# Reshaping a nanobody against an anti-sigma factor antagonist

A glutamate projects from a helix of the Amycolatopsis anti-sigma factor antagonist, placing a negative charge beside a patch of valine and leucines. This surface is the target for a 114-residue nanobody. All structures here are computer models of the two proteins together, and every outcome is a prediction drawn from them, not a measurement.

Target sequence: MTPQPPVPHPGSLSLSTHWPEPDVVVLSVAGDLDMLTSPQLSESLQKLLERSPRRIVVDLTKVDFLGSAGLAALVTAHERVESRESLRIVASARETQRAFQMTGLDELLALYPTAEAALADG

Starting nanobody: QVQLQESGGGLVQAGGSLRLSCAASGSISSNNPMGWYRQAPGKQREFVAISSSRSEKSAGSVKGRFTISRDNAKNTVYLQMNSLEPEDTAVYYCNVFKETGIYWGQGTQVTVSA

In silico complex, binder last:
Amino acid sequence: MTPQPPVPHPGSLSLSTHWPEPDVVVLSVAGDLDMLTSPQLSESLQKLLERSPRRIVVDLTKVDFLGSAGLAALVTAHERVESRESLRIVASARETQRAFQMTGLDELLALYPTAEAALADG
Amino acid sequence: QVQLQESGGGLVQAGGSLRLSCAASGSISSNNPMGWYRQAPGKQREFVAISSSRSEKSAGSVKGRFTISRDNAKNTVYLQMNSLEPEDTAVYYCNVFKETGIYWGQGTQVTVSA
Repeated sequence: MTPQPPVPHPGSLSLSTHWPEPDVVVLSVAGDLDMLTSPQLSESLQKLLERSPRRIVVDLTKVDFLGSAGLAALVTAHERVESRESLRIVASARETQRAFQMTGLDELLALYPTAEAALADG
Repeated sequence: QVQLQESGGGLVQAGGSLRLSCAASGSISSNNPMGWYRQAPGKQREFVAISSSRSEKSAGSVKGRFTISRDNAKNTVYLQMNSLEPEDTAVYYCNVFKETGIYWGQGTQVTVSA
């Protein structure tokens, strides 16, 4: 049995999407959001915004590090939606919540403690 | 690509007022939120106020005393600081949020004497 070589990971970030409804998408983010990885997040959000979904849920539950570049990607996406509630951010970890609080972005962005709350119709 | 220049800091007695300005140059539009943050000696940088395309928000600790405003024609954000207290003494930083990251100014010192 030959060991597989390690697969390089671009900046330790994983992104995946699923569509619980035809016009509602969940973008699940895992790993680190820093200067090297956040362009991937920005690109994914841009592609989703071009499809004009009713709701984008960005789930940060598995994010290990949320740096300024990651925050900027989220703010930029927010400025492109018509309604604050069309872009919903799941921030369950205390460190993640603090990153939003320290930048004041919890005043601008629609933050939710769980994905269930972000997906509720209300 | 973006340069931010704060001005308007200085020494003021408690109860007084100051108006800070932050002019941004480079590729900036009204869709790039701009904000004010401050850092007192030995403390972490903290949020003061932010102006987005649709709203202005301020930290609870300065609500009612500090007002952020923006002149999009000049790409300039202002912080009107009233009823200043010695606890407001800090270096005040302006920033802007762009798709490529958060860009910061060099800061301007505000000192409030008793």

Numbering runs sequentially along each chain, not by an antibody scheme. At the outset, the nanobody's S53 hydrogen-bonds to that glutamate, target E79, while its framework residues Y37 and F47 rest on target T103. Each step mutates the incumbent, the best nanobody so far, and is judged against it.

## Step 1: P33K+R54K+E99Q+G101I

In CDR1, P33 lies against target V75 and E79, and in CDR2, R54 grazes target E82. In CDR3, E99 hydrogen-bonds through its backbone to target T76, and G101 skims target A69 and A72.

The predicted effect is strongly negative. No reliable binding arrangement emerges, so the contacts cannot single out a culprit.

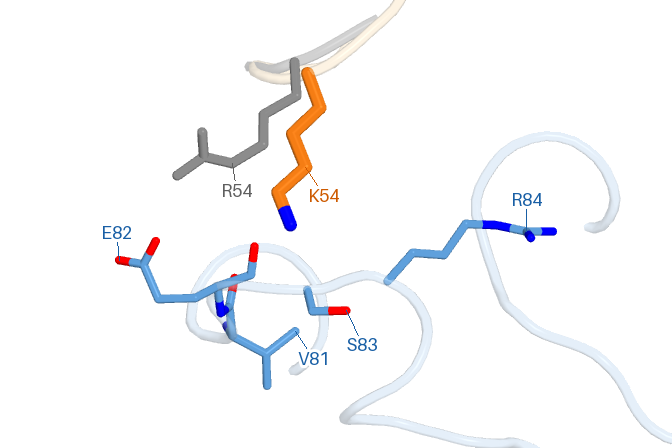
R54K, overlaid on the incumbent's pose near target V81, E82, S83 and R84, with the old side chain gray, the new one orange and target residues blue. These views use one predicted model apiece and draw its polar contacts as dashes; only those that persist from model to model count as bonds in the text.

## Step 2: S52H+F97V+K98V+I102Y

S52 in CDR2 contacts target L108. In CDR3, F97 covers target V75 and L105, K98 brushes target A72 and T76, and I102 meets target S68.

This combination has a large negative predicted effect, leaving the nanobody's placement uncertain. Valine may cover too little of the hydrophobic patch, though the other mutations could contribute.

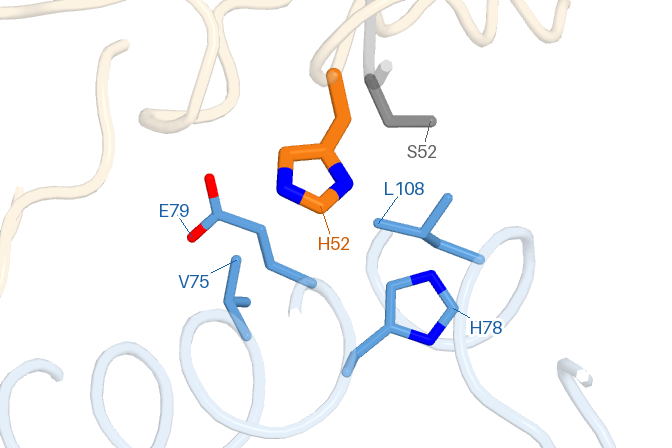
S52H beside target V75, H78, E79 and L108.

## Step 3: S52G+S55D+K57Y+E99M

Within CDR2, S52 touches target L108, S55 only just reaches it, and K57 leans on target E107. E99 supplies the backbone bond to target T76.

The predicted effect is again sharply negative, without a dependable pose. Removing a lysine and adding an aspartate near acidic target E107 may be unfavorable.

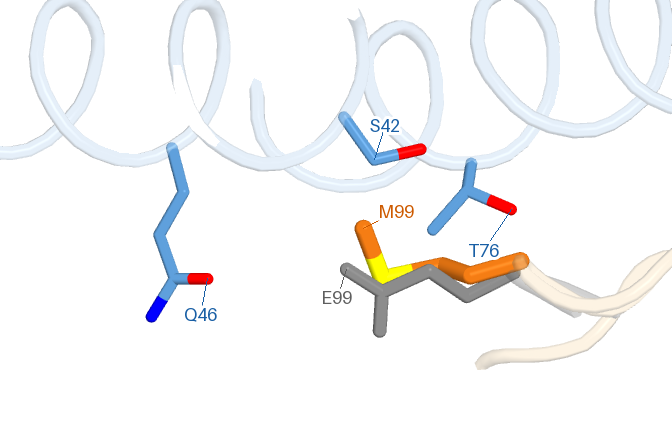
E99M with target S42, Q46 and T76.

## Step 4: I50L+F97Y+G101I+I102G

I50 in CDR2 lightly touches target L105 and L108. F97 sits on target V75 and L105, G101 near target A69 and A72, and I102 against target S68.

The result is a strongly negative predicted effect, and the complex cannot be modeled with confidence. One possible cost is burying tyrosine's hydroxyl among nonpolar side chains.

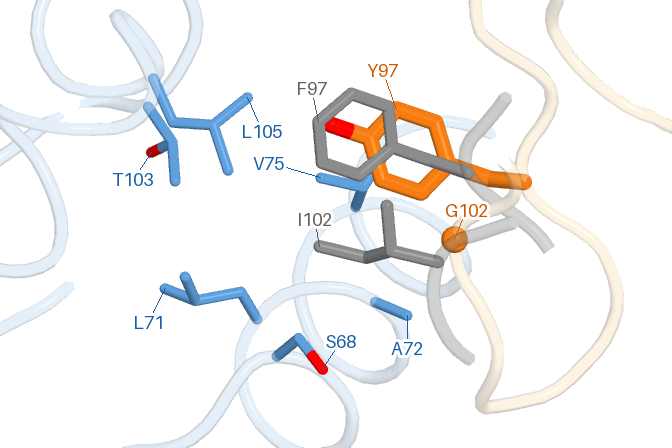
F97Y+I102G facing target S68, L71, A72, V75, T103 and L105.

## Step 5: N32A+G101S

N32 in CDR1 makes no consistent contact, while G101 grazes target A69 and A72.

The predicted effect is positive, and this variant becomes the incumbent. A32 still lacks a steady partner, and S101 merely brushes target A72. Their surroundings change more: F97 gains target A72, T100 gains target S38, and E99 trades packing on target T76 for a hydrogen bond between its backbone and that of target A73. The benefit therefore seems indirect, perhaps a resettling of CDR3.

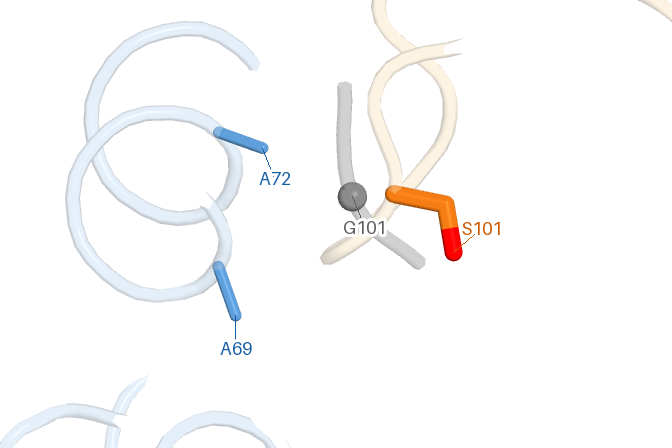
G101S next to target A69 and A72.

## Step 6: F97W+E99G

F97 now contacts target A72, V75 and L105, and the E99 backbone bonds to target A73 and T76.

The predicted effect is roughly neutral, so the incumbent stays. W97 additionally reaches target L71, while G99 keeps the bond to target T76 but loses the other. A gain from the larger ring may offset a loss from flexible glycine, or neither may matter much.

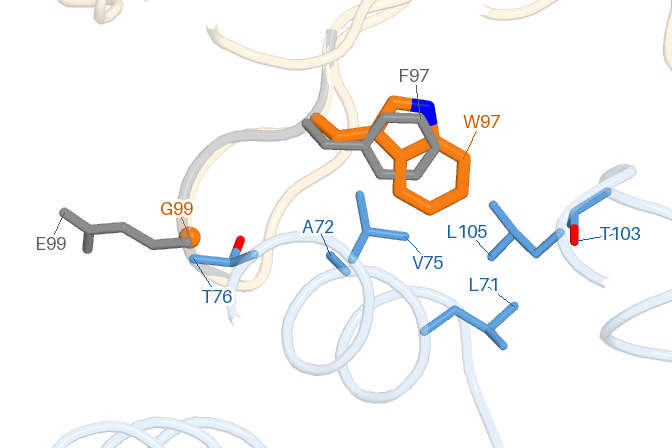
F97W+E99G against target L71, A72, V75, T76, T103 and L105.

## Step 7: N31H+S52I+R54T+K57Y

N31 in CDR1 skims target E79, S52 meets target L108, and K57 meets target E107. In this incumbent, R54 hydrogen-bonds to the target backbone at H78, V81 and E82, where a helix ends.

Here the predicted effect is heavily negative. The nanobody shifts, putting I52 on target L71, A72 and V75, and Y57 on target V75 and L108. H31 and T54 find no stable partners, S53 loses its bonds to target E79, and E99 its bond to target A73. The new hydrophobic contacts apparently cannot replace this polar network.

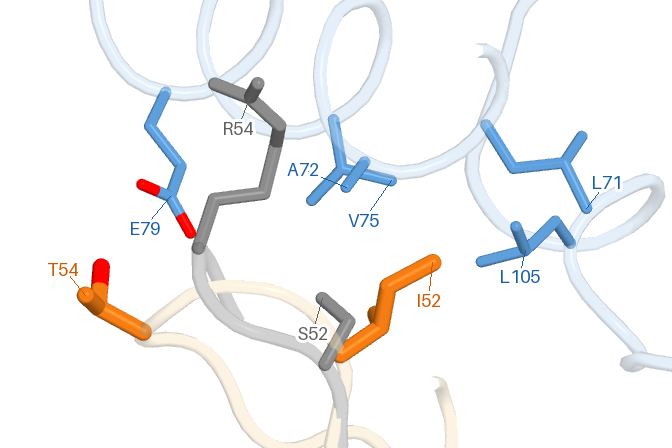
R54T+S52I with target L71, A72, V75, E79 and L105, the incumbent overlaid on the variant's pose.

## Step 8: S52H+F97L

Both positions face nonpolar surface: S52 touches target L108, and F97 spans target A72, V75 and L105.

A large negative predicted effect follows, with no trustworthy pose. Leucine may lack the necessary aromatic breadth, or histidine may fit poorly in serine's place; the pair cannot separate these possibilities.

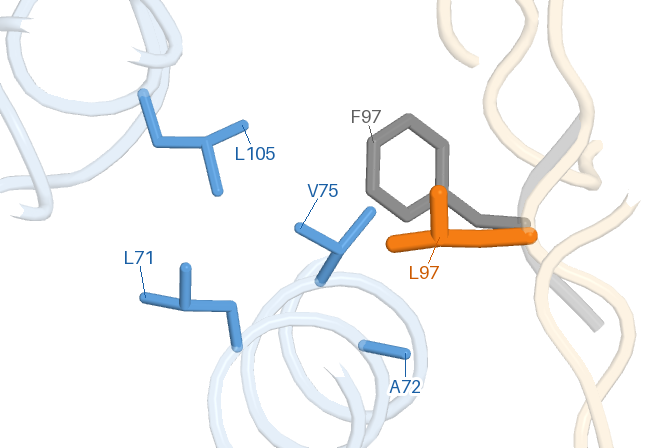
F97L, overlaid on the incumbent's pose, with target L71, A72, V75 and L105.

## Step 9: S58Q+F97L+E99D+I102V

S58 in CDR2 grazes target E107. F97 occupies the hydrophobic patch, E99 bonds to target A73 and T76, and I102 rests on target S68.

The predicted effect is strongly negative, and the model settles on no clear placement. Shrinking three CDR3 side chains together plausibly loosens the loop's fit.

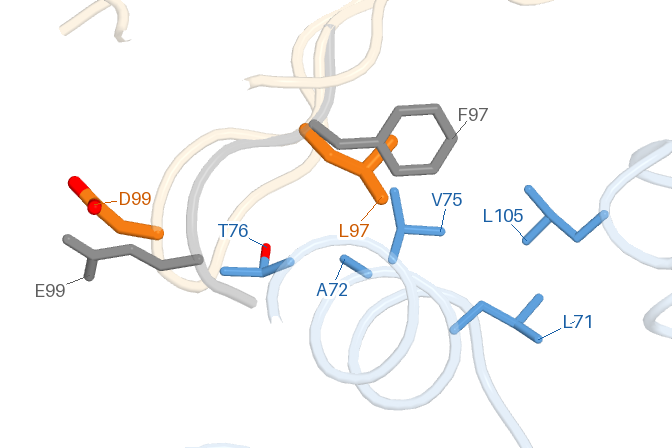
F97L+E99D, overlaid on the incumbent's pose, with target L71, A72, V75, T76 and L105.

## Step 10: I50H+S101R

The existing contacts are light: I50 with target L105 and L108, and S101 with target A72.

Together the mutations have a severely negative predicted effect. H50 presses against target L108, and R101 brushes target M35 and A72. Meanwhile, F47 loses target T103, and R54 loses its bond to the backbone of target H78. The bulkier residues may pry established contacts apart.

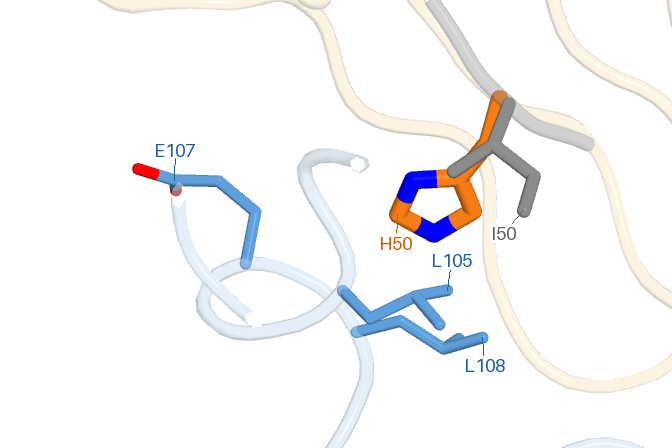
I50H beside target L105, E107 and L108.

## Step 11: S53D+R54N

S53 bonds to target E79 through both backbone and side chain, while R54 engages the target backbone at H78, V81 and E82.

The predicted effect is negative by a wide margin. D53 puts a negative charge close to target E79, and N54 makes no lasting contact. Repulsion probably compounds the loss of arginine, whose long, positive side chain suits the exposed carbonyls at a helix end.

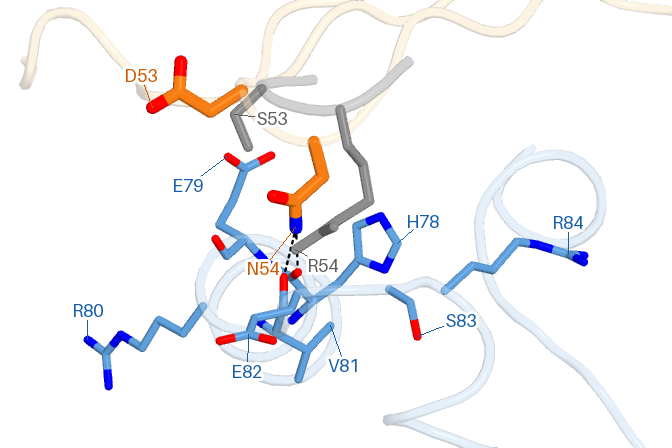
S53D+R54N along target residues H78 through R84.

## Step 12: S30G+S58Y+F97W+T100V

S30 in CDR1 has no regular partner, and S58 skims target E107. F97 covers target A72, V75 and L105, while nearby T100 lies on target S38 and P39.

This set has a positive predicted effect, and all four mutations carry forward. W97 adds target L71, and V100 adds target A73; contacts at G30 and Y58 are unchanged. Broader hydrophobic packing is the likely reason, although F97W also appears in neutral step 6 and cannot take sole credit.

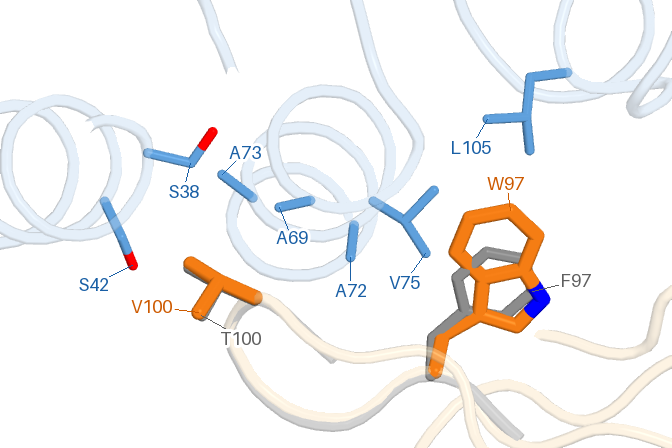
F97W+T100V with target S38, S42, A69, A72, A73, V75 and L105.

## Step 13: S55W+Y58R

S55 makes glancing contact with target L108, as Y58 does with target E107.

The predicted effect is negative, and the incumbent stands. R58 remains peripheral, but W55 settles against target H78, E79 and S83. Other contacts appear, including a bond from S52 to target E79, yet S53 loses its backbone bond to that glutamate and R54 releases target H78. Tryptophan seems to compete with its own neighbors.

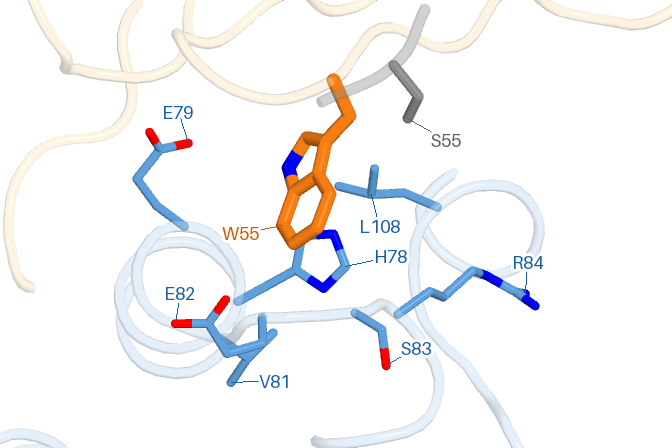
S55W among target H78, E79, V81, E82, S83, R84 and L108.

## Step 14: S52Y+S55I

S52 now lightly touches target H78, E79 and L108, and S55 brushes the same leucine.

The predicted effect is steeply negative, with no convincing bound arrangement. Crowding is possible, but glycine at position 52 also accompanies a large loss, so serine may help shape the loop as well as fit the space.

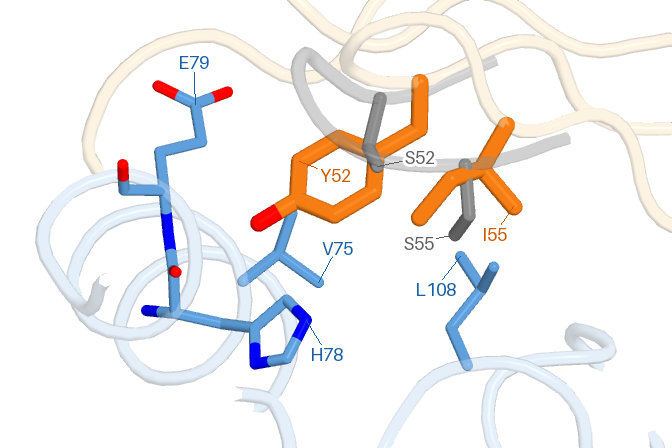
S52Y+S55I near target V75, H78, E79 and L108.

## Step 15: N31I+P33A

N31 grazes target E79, and P33 lies against target V75 and E79.

The pair's predicted effect is positive, giving a new incumbent. I31 has no steady contact, A33 only skims target V75, and R54 gives up packing against target V81. However, the intervening A32 now nestles against target V75 and E79. Removing proline's rigid ring may let CDR1 present this alanine to the helix.

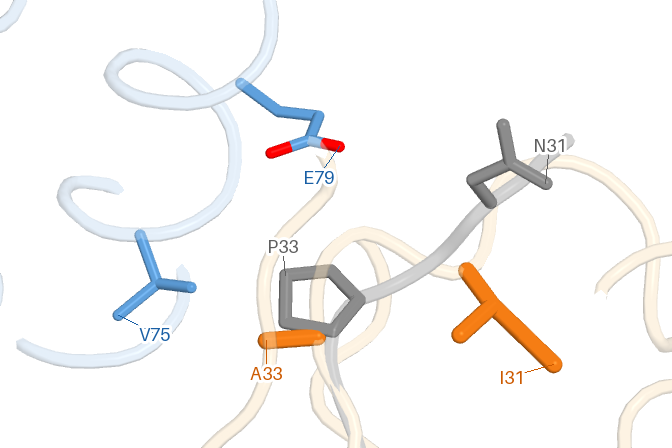
N31I+P33A beside target V75 and E79.

## Step 16: S53R+R54N+Y58R+I102V

S53 bonds to target E79, and R54 to target H78 and V81. Y58 brushes target E107, and I102 rests on target S68.

The predicted effect is essentially neutral, and the incumbent is retained. N54 disengages, but R53 forms a salt bridge with target E79 and bonds to the target backbone at E79 and V81. R58 and V102 make only faint contacts, while I50 gains packing against target L108. Comparison with step 11 suggests that arginine at position 53 can stand in for arginine at 54.

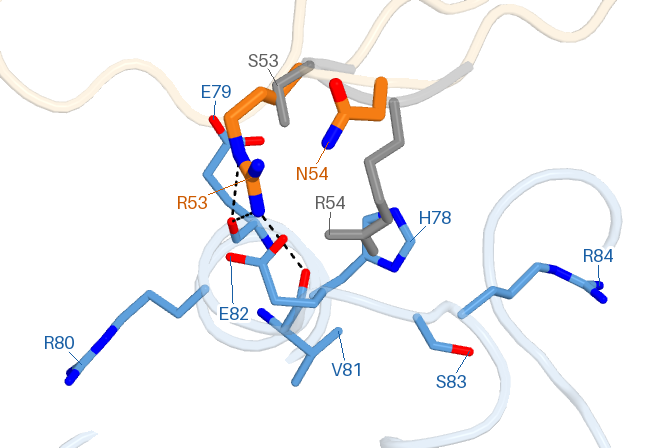
S53R+R54N along target residues H78 through R84.

## The resulting design: S30G+N31I+N32A+P33A+S58Y+F97W+T100V+G101S

The best design combines steps 5, 12 and 15. Relative to the start, the predicted effect is strongly positive, and the interface is modeled with confidence.

Final nanobody: QVQLQESGGGLVQAGGSLRLSCAASGSISGIAAMGWYRQAPGKQREFVAISSSRSEKYAGSVKGRFTISRDNAKNTVYLQMNSLEPEDTAVYYCNVWKEVSIYWGQGTQVTVSA

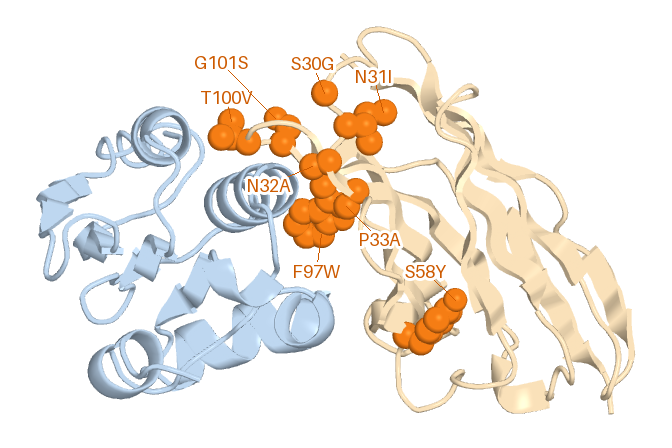
The final complex, with the target pale blue, the nanobody pale orange and side chains that differ from the start as orange spheres.

## What this target wants

The predictions favor a hydrophobic center with polar anchors. Nanobody position 97 suits tryptophan or phenylalanine over the patch around target V75 and L105. In the best design, small A32 fits against the same helix as that valine, nonpolar V100 meets target S38, P39 and A73, and I102 meets target S68. Position 99 bonds to target T76 through its backbone. The framework aromatics Y37 and F47, never varied, cover target T103.

In CDR2, the models favor a hydrogen-bond donor at 53 for target E79, and an arginine at 54, or possibly 53, for the helix end. They also retain serines at 52 and 55, and K57 beside target E107 and L108.

The predictions discourage negative charge beside target E79, aliphatic residues or tyrosine at nanobody position 97, and bulk at 52, 55 or 101. Because every step combines mutations, each of these preferences remains an inference.